The starting design is a 92-residue helical minibinder set against an archaeal DUF302 domain-containing protein.

Target sequence: MAKLYKTTTQKTPDEFIGDFKQNAKSQGFIVRKVFNMMEEFKSHGVEVDEKCEFHSIMVCNPQKAYKSIRENPIRGAILLPPKQVVVYKDDEGKTNIAYLALGTRIVSELLPEDKKFQKGLPESCEKIIKLIDGVK

Starting design: GLSMRELTLEILFYQQRMFRAMMRRSARQALAAGDPDEVAADAADAGVADPAEAARPLTPEEQRQESRDFLEYFGRSQSFLRQLDEKQQANN

Predicted complex (target, then binder):
């Protein structure tokens, strides 16, 4: 099915994000954007606690994504937007990371005739988990 | 309650909408910064074919609607994520 991967780090959110960017780059991934979710909320008129830290990392492997979409364009409906890794501080000040990884069963229900993608997407999701684990 | 499958689909649905809204805002910021390559990249990520449309300034009413939509998308995605996490823990 899907798995909500969760872990923690002794790094600050900024330290983790910087290290994640470098590790991702070394593995052919890019961090397209890092959204500061507190700034997103403020832009919509929400008053935020200035001490809250909550980021959304948008990560993808552009060469593999292009190749995958070229093989079957409908995969784009799942591959876009890019994968989201969330980084936030909890109430105790500990840095938390979360990532929703898709499993073979959910992909088989979305694209039942695309056996290659049913295997390939979960493998790509596992690579994201390894990127996280490599720098946490 | 919803199944792991239903929760996953709901989360993906609302996260896509939330992400696209954030990319349109990013495109508007890139235009204000005079960075046309970033406007084009943000428009593509937002699924908007025309970079000028992606970066178009919003009217006050359009901004209020976008804010209501964004907060709904975030709130629903977080509610479904919490439910998925609880169900995942119960299965472990």
């Amino acid at each position: 099915m899907a798995k909500l991967y969760k872990t923690t780090t002794q790094k600050t959110p900024d330290e983790f994000i910087g290290d994640f960017k470098q590790n991702a780059k070394s593995q052919g991934f890019i961090v397209r954007k890092v959204f500061n979710m507190m700034e997103e909320f403020k832009s919509h008129g929400v008053e935020v606690d200035e001490k809250c830290e909550f980021h959304s990392i948008m990560v993808c492997n552009p060469q593999k994504a292009y190749k995958s979409i070229r093989e079957n364009p409908i995969r784009g409906a799942i591959l876009l937007p890019p994968k989201q890794v969330v980084v936030y501080k909890d109430d105790e000040g500990k840095t938390n990371i979360a990532y929703l990884a898709l499993g073979t069963r959910i992909v088989s229900e979305l694209l039942p005739e695309d056996k290659k993608f049913q295997k390939g997407l979960p493998e790509s999701c596992e690579k994201i988990i390894k990127l996280i684990d490599g720098v946490k | 309650g919803l199944s792991m499958r239903e929760l996953t689909l709901e989360i993906l649905f609302y996260q896509q909408r939330m992400f696209r809204a954030m990319m349109r805002r990013s495109a508007r910021q890139a235009l204000a910064a005079g960075d046309p390559d970033e406007v084009a990249a943000d428009a593509a990520d937002a699924g908007v074919a025309d970079p000028a449309e992606a970066a178009r300034p919003l009217t006050p009413e359009e901004q209020r609607q976008e804010s209501r939509d964004f907060l709904e998308y975030f709130g629903r995605s977080q509610s479904f994520l919490r439910q998925l996490d609880e169900k995942q823990q119960a299965n472990n």

The binder's first helix crosses a largely nonpolar surface that includes target Phe35, Met58 and Pro81. Its second helix offers acidic side chains to target Arg32 and Lys33, and its fourth runs from target Phe41 and His44 to Leu4 and Lys6. All structures and outcomes here are computed, not measured. Every edit is made in the binder, and each design is compared with the parent, the best design so far.

Q: Which binds more tightly, the parent or the design with Phe70 to Leu and Asp85 to Glu?

A: The parent, by a wide predicted margin. Glu85 keeps the salt bridge to target Lys6, but Leu70 leaves target Phe41 and His44 for Phe35 as the binder shifts. Losing the aromatic ring is the likelier cause, though neither edit is tested alone.

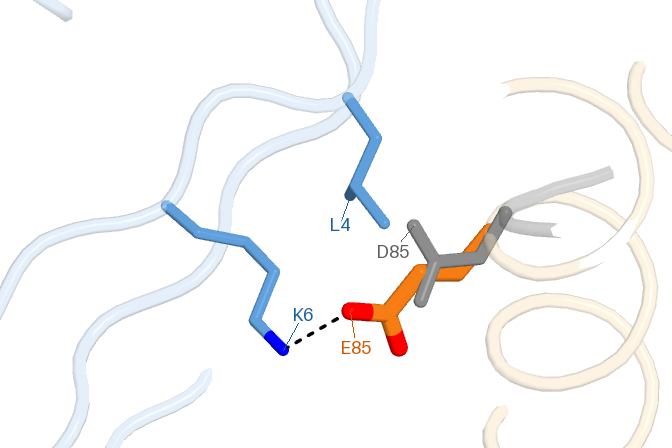
Asp85 to Glu beside target Leu4 and Lys6, with the old side chain gray, the new one orange and target residues blue. In every panel, a dashed line is a polar contact in that particular model; only those that persist from model to model count as bonds in the text.

Q: Do Met22 to Val and Glu66 to Thr strengthen or weaken the complex?

A: They are predicted to weaken it greatly. Met22 lies against target Phe35, Met37 and Glu40, while Glu66 only grazes target His44. Short, branched valine may lack methionine's reach, but the new complex is too uncertain to show this.

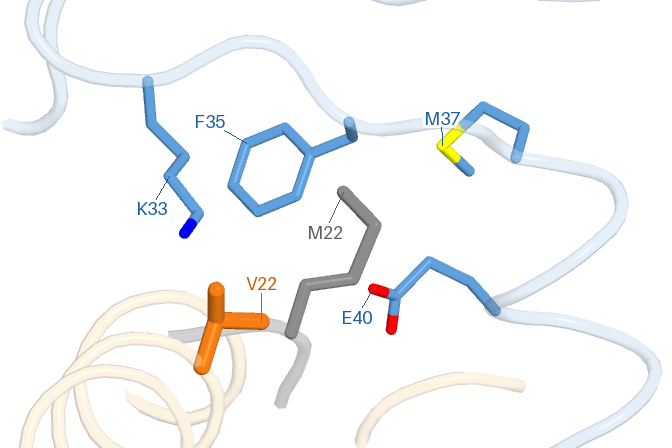
Met22 to Val with target Lys33, Phe35, Met37 and Glu40.

Q: With Met23 to Phe and Ala41 to Leu, does the binder hold on as well as before?

A: Yes, and it is predicted to hold better. Phe23 keeps methionine's contacts with target Lys33 and Phe35 and extends to Met58, Pro81 and Pro82. Leu41 rests against target Arg32, replacing alanine's backbone hydrogen bond. Both plausibly bury more nonpolar surface, and both are carried forward in the new parent.

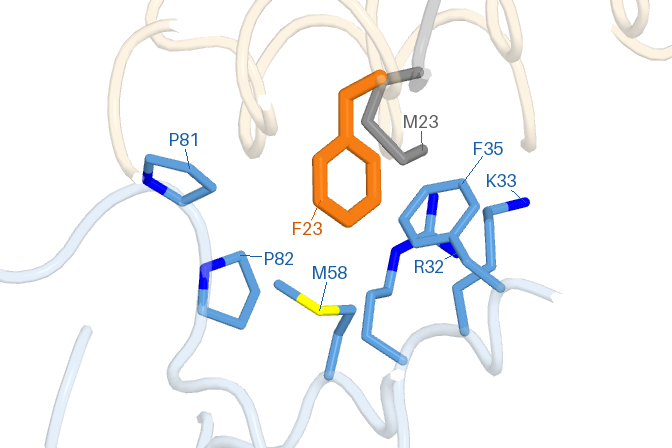
Met23 to Phe among target Lys33, Phe35, Met58, Pro81 and Pro82.

Q: Are Ser26 to Phe and Gln89 to Met beneficial, detrimental or neutral?

A: Strongly detrimental, by prediction. Ser26 hydrogen-bonds to target Lys33, whereas Gln89 hardly meets target Lys6. Phenylalanine lacks the hydroxyl and may crowd the site, although no reliable placement of the binder emerges to confirm it.

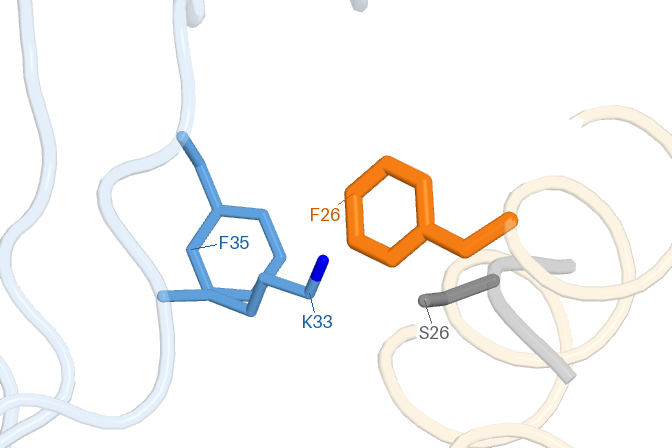
Ser26 to Phe near target Lys33 and Phe35.

Q: Between the parent and the design with Phe23 to Glu and Gln89 to His, which binds more tightly?

A: The parent is predicted to. Of the ring's target partners, Glu23 retains only Phe35, and His89 stays as peripheral as glutamine. A carboxylate probably suits this nonpolar patch poorly, even with target Lys33 nearby.

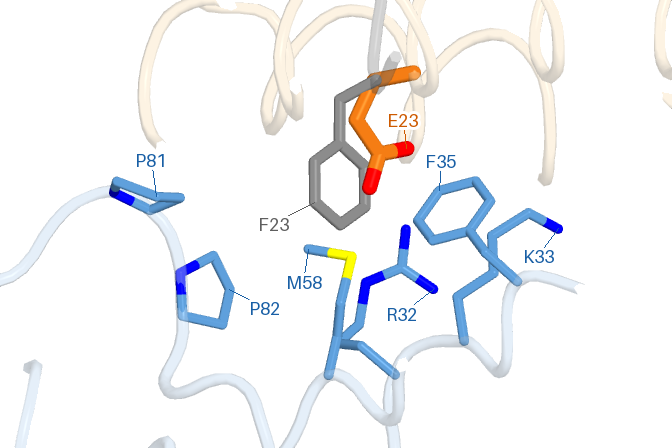
Phe23 to Glu among target Lys33, Phe35, Met58, Pro81 and Pro82.

Q: Is the complex stronger or weaker with Gln15 to Glu and Ala21 to Leu?

A: Stronger, in the prediction. Gln15 only brushes target Gln84, but Glu15 hydrogen-bonds to it, and carboxylates are good acceptors for an amide. Position 21 has no lasting target contact before or after, so any contribution from leucine is probably indirect. This design becomes the parent, keeping both edits.

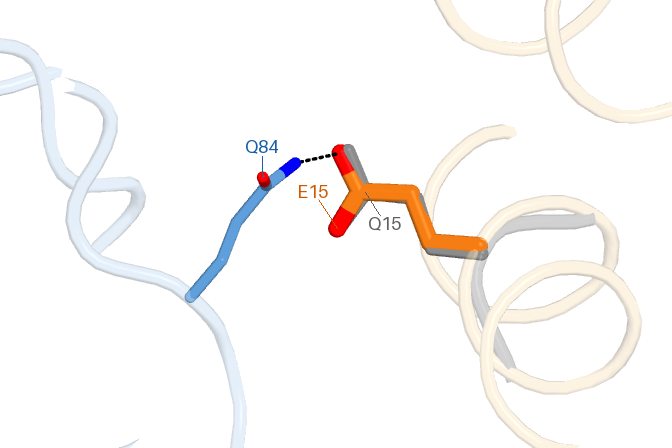
Gln15 to Glu beside target Gln84.

Q: Does the binder hold on as well after Arg25 to Ile and Glu66 to Gln?

A: Yes, about as well, as modelled. Ile25 gives up a salt bridge to target Glu40 and a hydrogen bond to Ser43, while position 66 still just skims target His44. Arginine's bonds may be worth little here, perhaps because water competes for them. The parent stays.

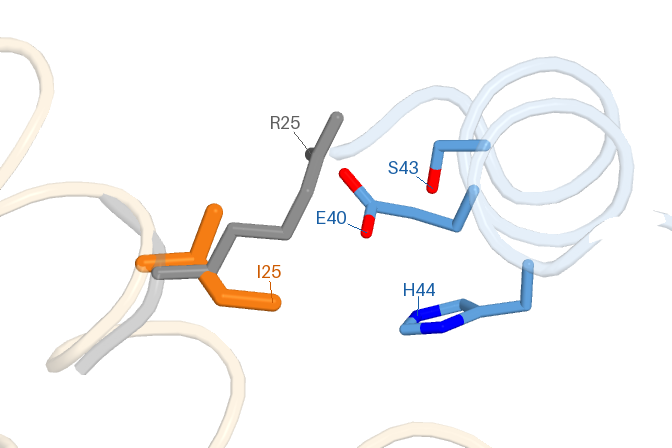
Arg25 to Ile near target Glu40, Ser43 and His44.

Q: Which label fits Phe19 to Leu with Glu38 to Gly: beneficial, detrimental or neutral?

A: Neutral, by prediction. Leu19 keeps target Met58 and Pro81 but loses Phe35, Ser56 and Gln84, and Gly38 forfeits the salt bridges to target Arg32 and Lys33. New contacts from binder Glu15 and Phe74 may compensate, but the tolerance is not fully explained. Neither edit is kept.

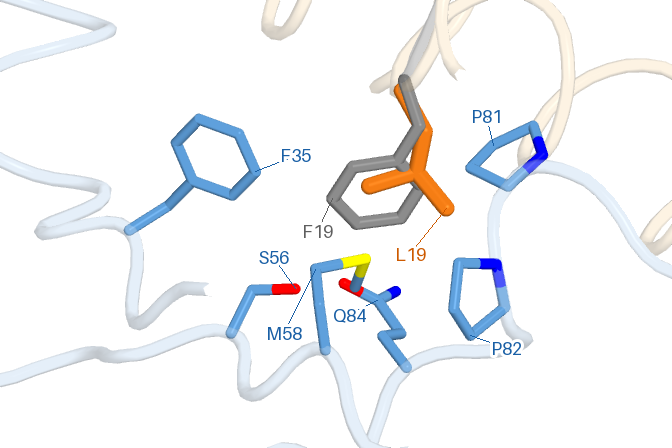
Phe19 to Leu among target Phe35, Ser56, Met58, Pro81 and Gln84.

Q: Which is the tighter binder, the parent or the design with Glu38 to Asp and Leu81 to Asp?

A: The parent, as computed. Asp38 preserves the salt bridges to target Arg32 and Lys33. Asp81 largely withdraws from target Leu4, and binder Leu84 loses target Leu4 and Leu100. A charge in this cluster of leucines is the more plausible culprit.

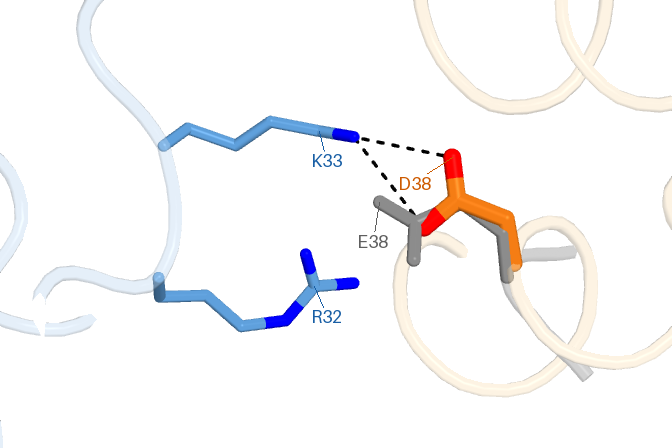
Glu38 to Asp beside target Arg32 and Lys33.

Q: Do Ile11 to Ser and Phe23 to Leu strengthen or weaken the complex?

A: The prediction is that they weaken it. Small, polar Ser11 scarcely reaches target Leu100, which isoleucine covers. Leu23 meets the same target residues as phenylalanine, though perhaps less snugly. Either edit could contribute.

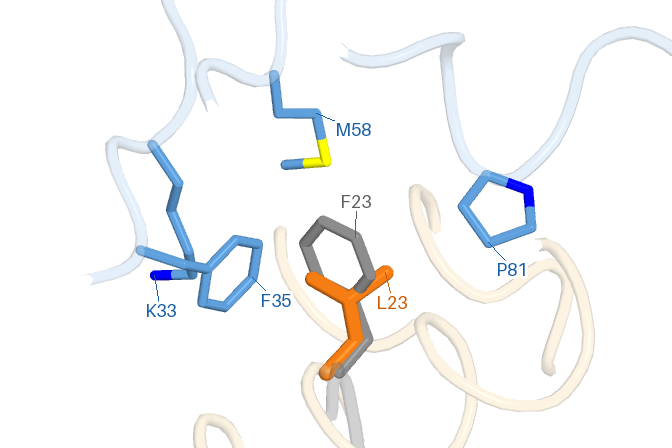
Phe23 to Leu among target Lys33, Phe35, Met58 and Pro81.

Q: Does the design with Leu9 to Val and Leu81 to Ala hold on as well as the parent?

A: Yes, it is expected to do about as well, and the parent stays. Leu9 only grazes target Ile106 and Leu110, and Val9 is similarly marginal, near target Glu109. Ala81 loosens the contact with target Leu4, and binder Leu84 loses its partners, just as with Asp81. That points to charge, more than lost packing, as aspartate's problem.

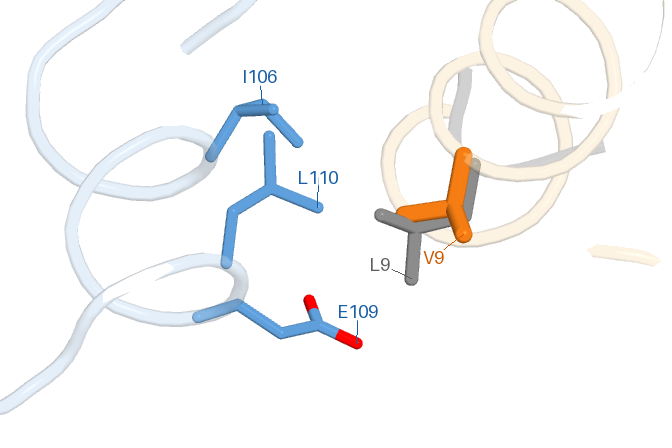
Leu9 to Val near target Ile106, Glu109 and Leu110.

Q: Beneficial, detrimental or neutral: what are Arg5 to Gln and Glu66 to Asp?

A: Predicted to be neutral, and not carried forward. Gln5 loses the salt bridge to target Glu109 but lies against target Arg105 and Ile106, and Asp66 remains on the fringe of target His44. This salt bridge also seems dispensable.

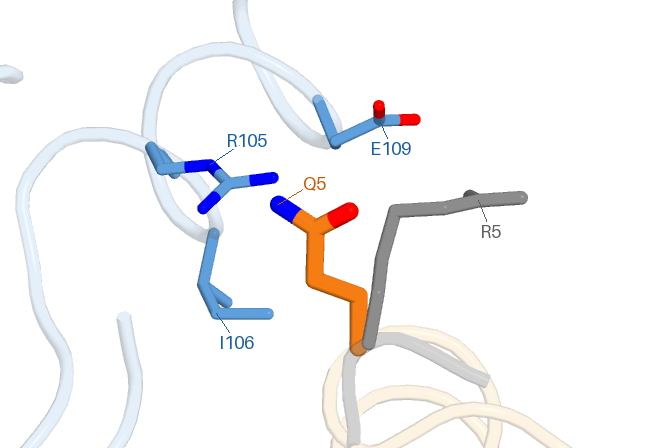
Arg5 to Gln near target Arg105, Ile106 and Glu109.

Q: Compare the parent with the design carrying Phe19 to Trp and Phe70 to Thr: which binds more tightly?

A: The prediction favors the parent. Trp19 keeps phenylalanine's partners and adds target Met37. Thr70, however, retains only target His44, losing Met37, Glu40 and Phe41. Shrinking position 70 probably outweighs any gain, although tryptophan might itself cause strain.

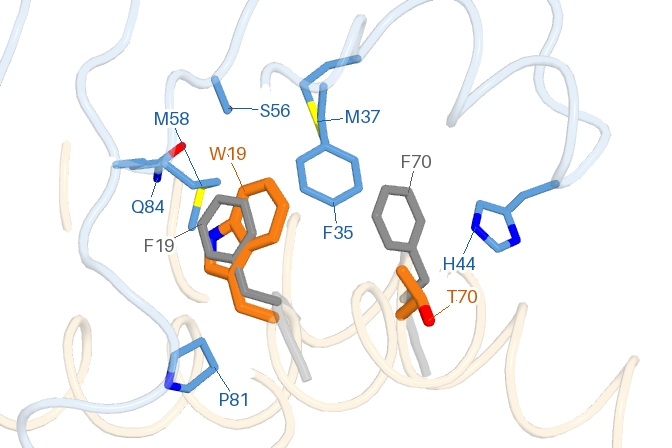
Phe19 to Trp and Phe70 to Thr with target Phe35, Met37, His44, Met58 and Pro81.

Q: Do Phe19 to Leu and Gln88 to His make the complex stronger or weaker?

A: Neither, as computed, so the parent stays. Leu19 again keeps just target Met58 and Pro81, and His88 loses glutamine's hydrogen bond to the backbone of target Leu4. A second neutral result with leucine suggests that position 19 can do without a ring.

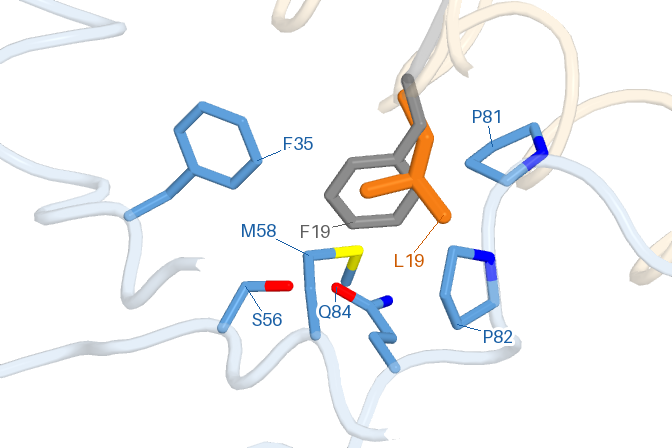
Phe19 to Leu with target Phe35, Ser56, Met58, Pro81 and Gln84.

Q: After Arg25 to Asp and Phe70 to Trp, does the binder hold on as well?

A: Yes, about equally in the prediction, and neither edit is kept. Trp70 covers target Met37, Glu40, Phe41 and His44 as phenylalanine does, consistent with a preference for an aromatic ring. Asp25 puts like charge near target Glu40, which either costs little or is offset by the tryptophan.

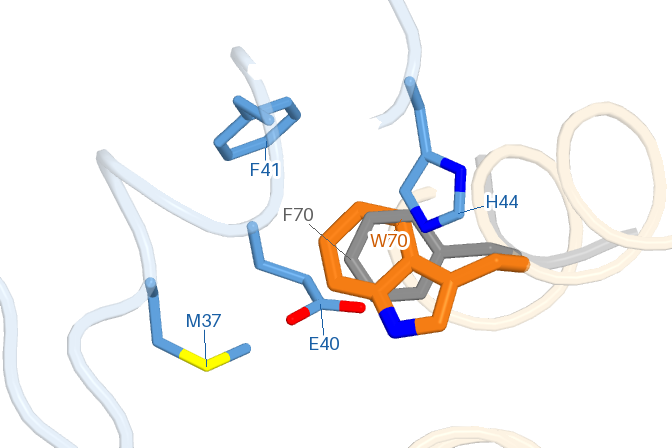
Phe70 to Trp against target Met37, Glu40, Phe41 and His44.

Q: Are Asp42 to Arg and Asp45 to Glu beneficial, detrimental or neutral?

A: Detrimental, as modelled. Glu45 keeps the salt bridge to target Arg32. Arg42 trades its salt bridges for a hydrogen bond to that residue's backbone and brings positive charge near target Lys33. Binder Ser26 and Glu38 also lose bonds to this basic patch, so the charge reversal is the likelier cause.

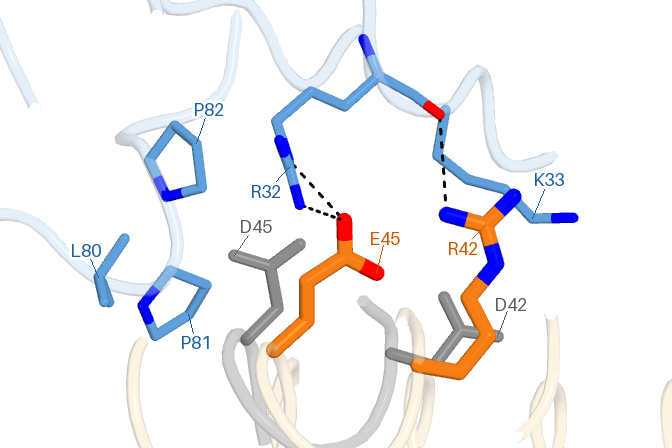
Asp42 to Arg and Asp45 to Glu near target Arg32, Lys33 and Pro81.

The best design overall carries Gln15 to Glu, Ala21 to Leu, Met23 to Phe and Ala41 to Leu. It is predicted to bind far better than the starting design, with a confidently modelled interface.

Final design: GLSMRELTLEILFYEQRMFRLMFRRSARQALAAGDPDEVALDAADAGVADPAEAARPLTPEEQRQESRDFLEYFGRSQSFLRQLDEKQQANN

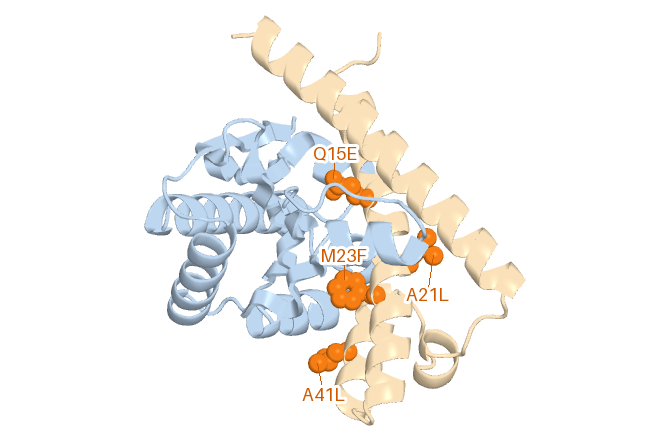
The whole final complex, with the target pale blue, the binder pale orange and the changed side chains as orange spheres.

Q: What does this target want from a binder?

A: Edits come in pairs, so single positions are judged by inference. The predictions favor a nonpolar center: phenylalanine at binder position 23 against target Phe35, Met58 and Pro81, methionine at 22, phenylalanine or leucine at 19, and an aromatic ring at 70 against target Phe41 and His44. Binder Ile11 and Leu41 appear to add useful packing. Around these, the predictions favor Glu15 facing target Gln84, with Ser26 and acidic residues, notably Asp42, facing target Arg32 and Lys33. Binder positions 5, 9, 25, 38 and 88 look more forgiving. They disfavor small side chains at 11, 22 and 70, bulk at 26, negative charge at 23 or 81, and positive charge at 42.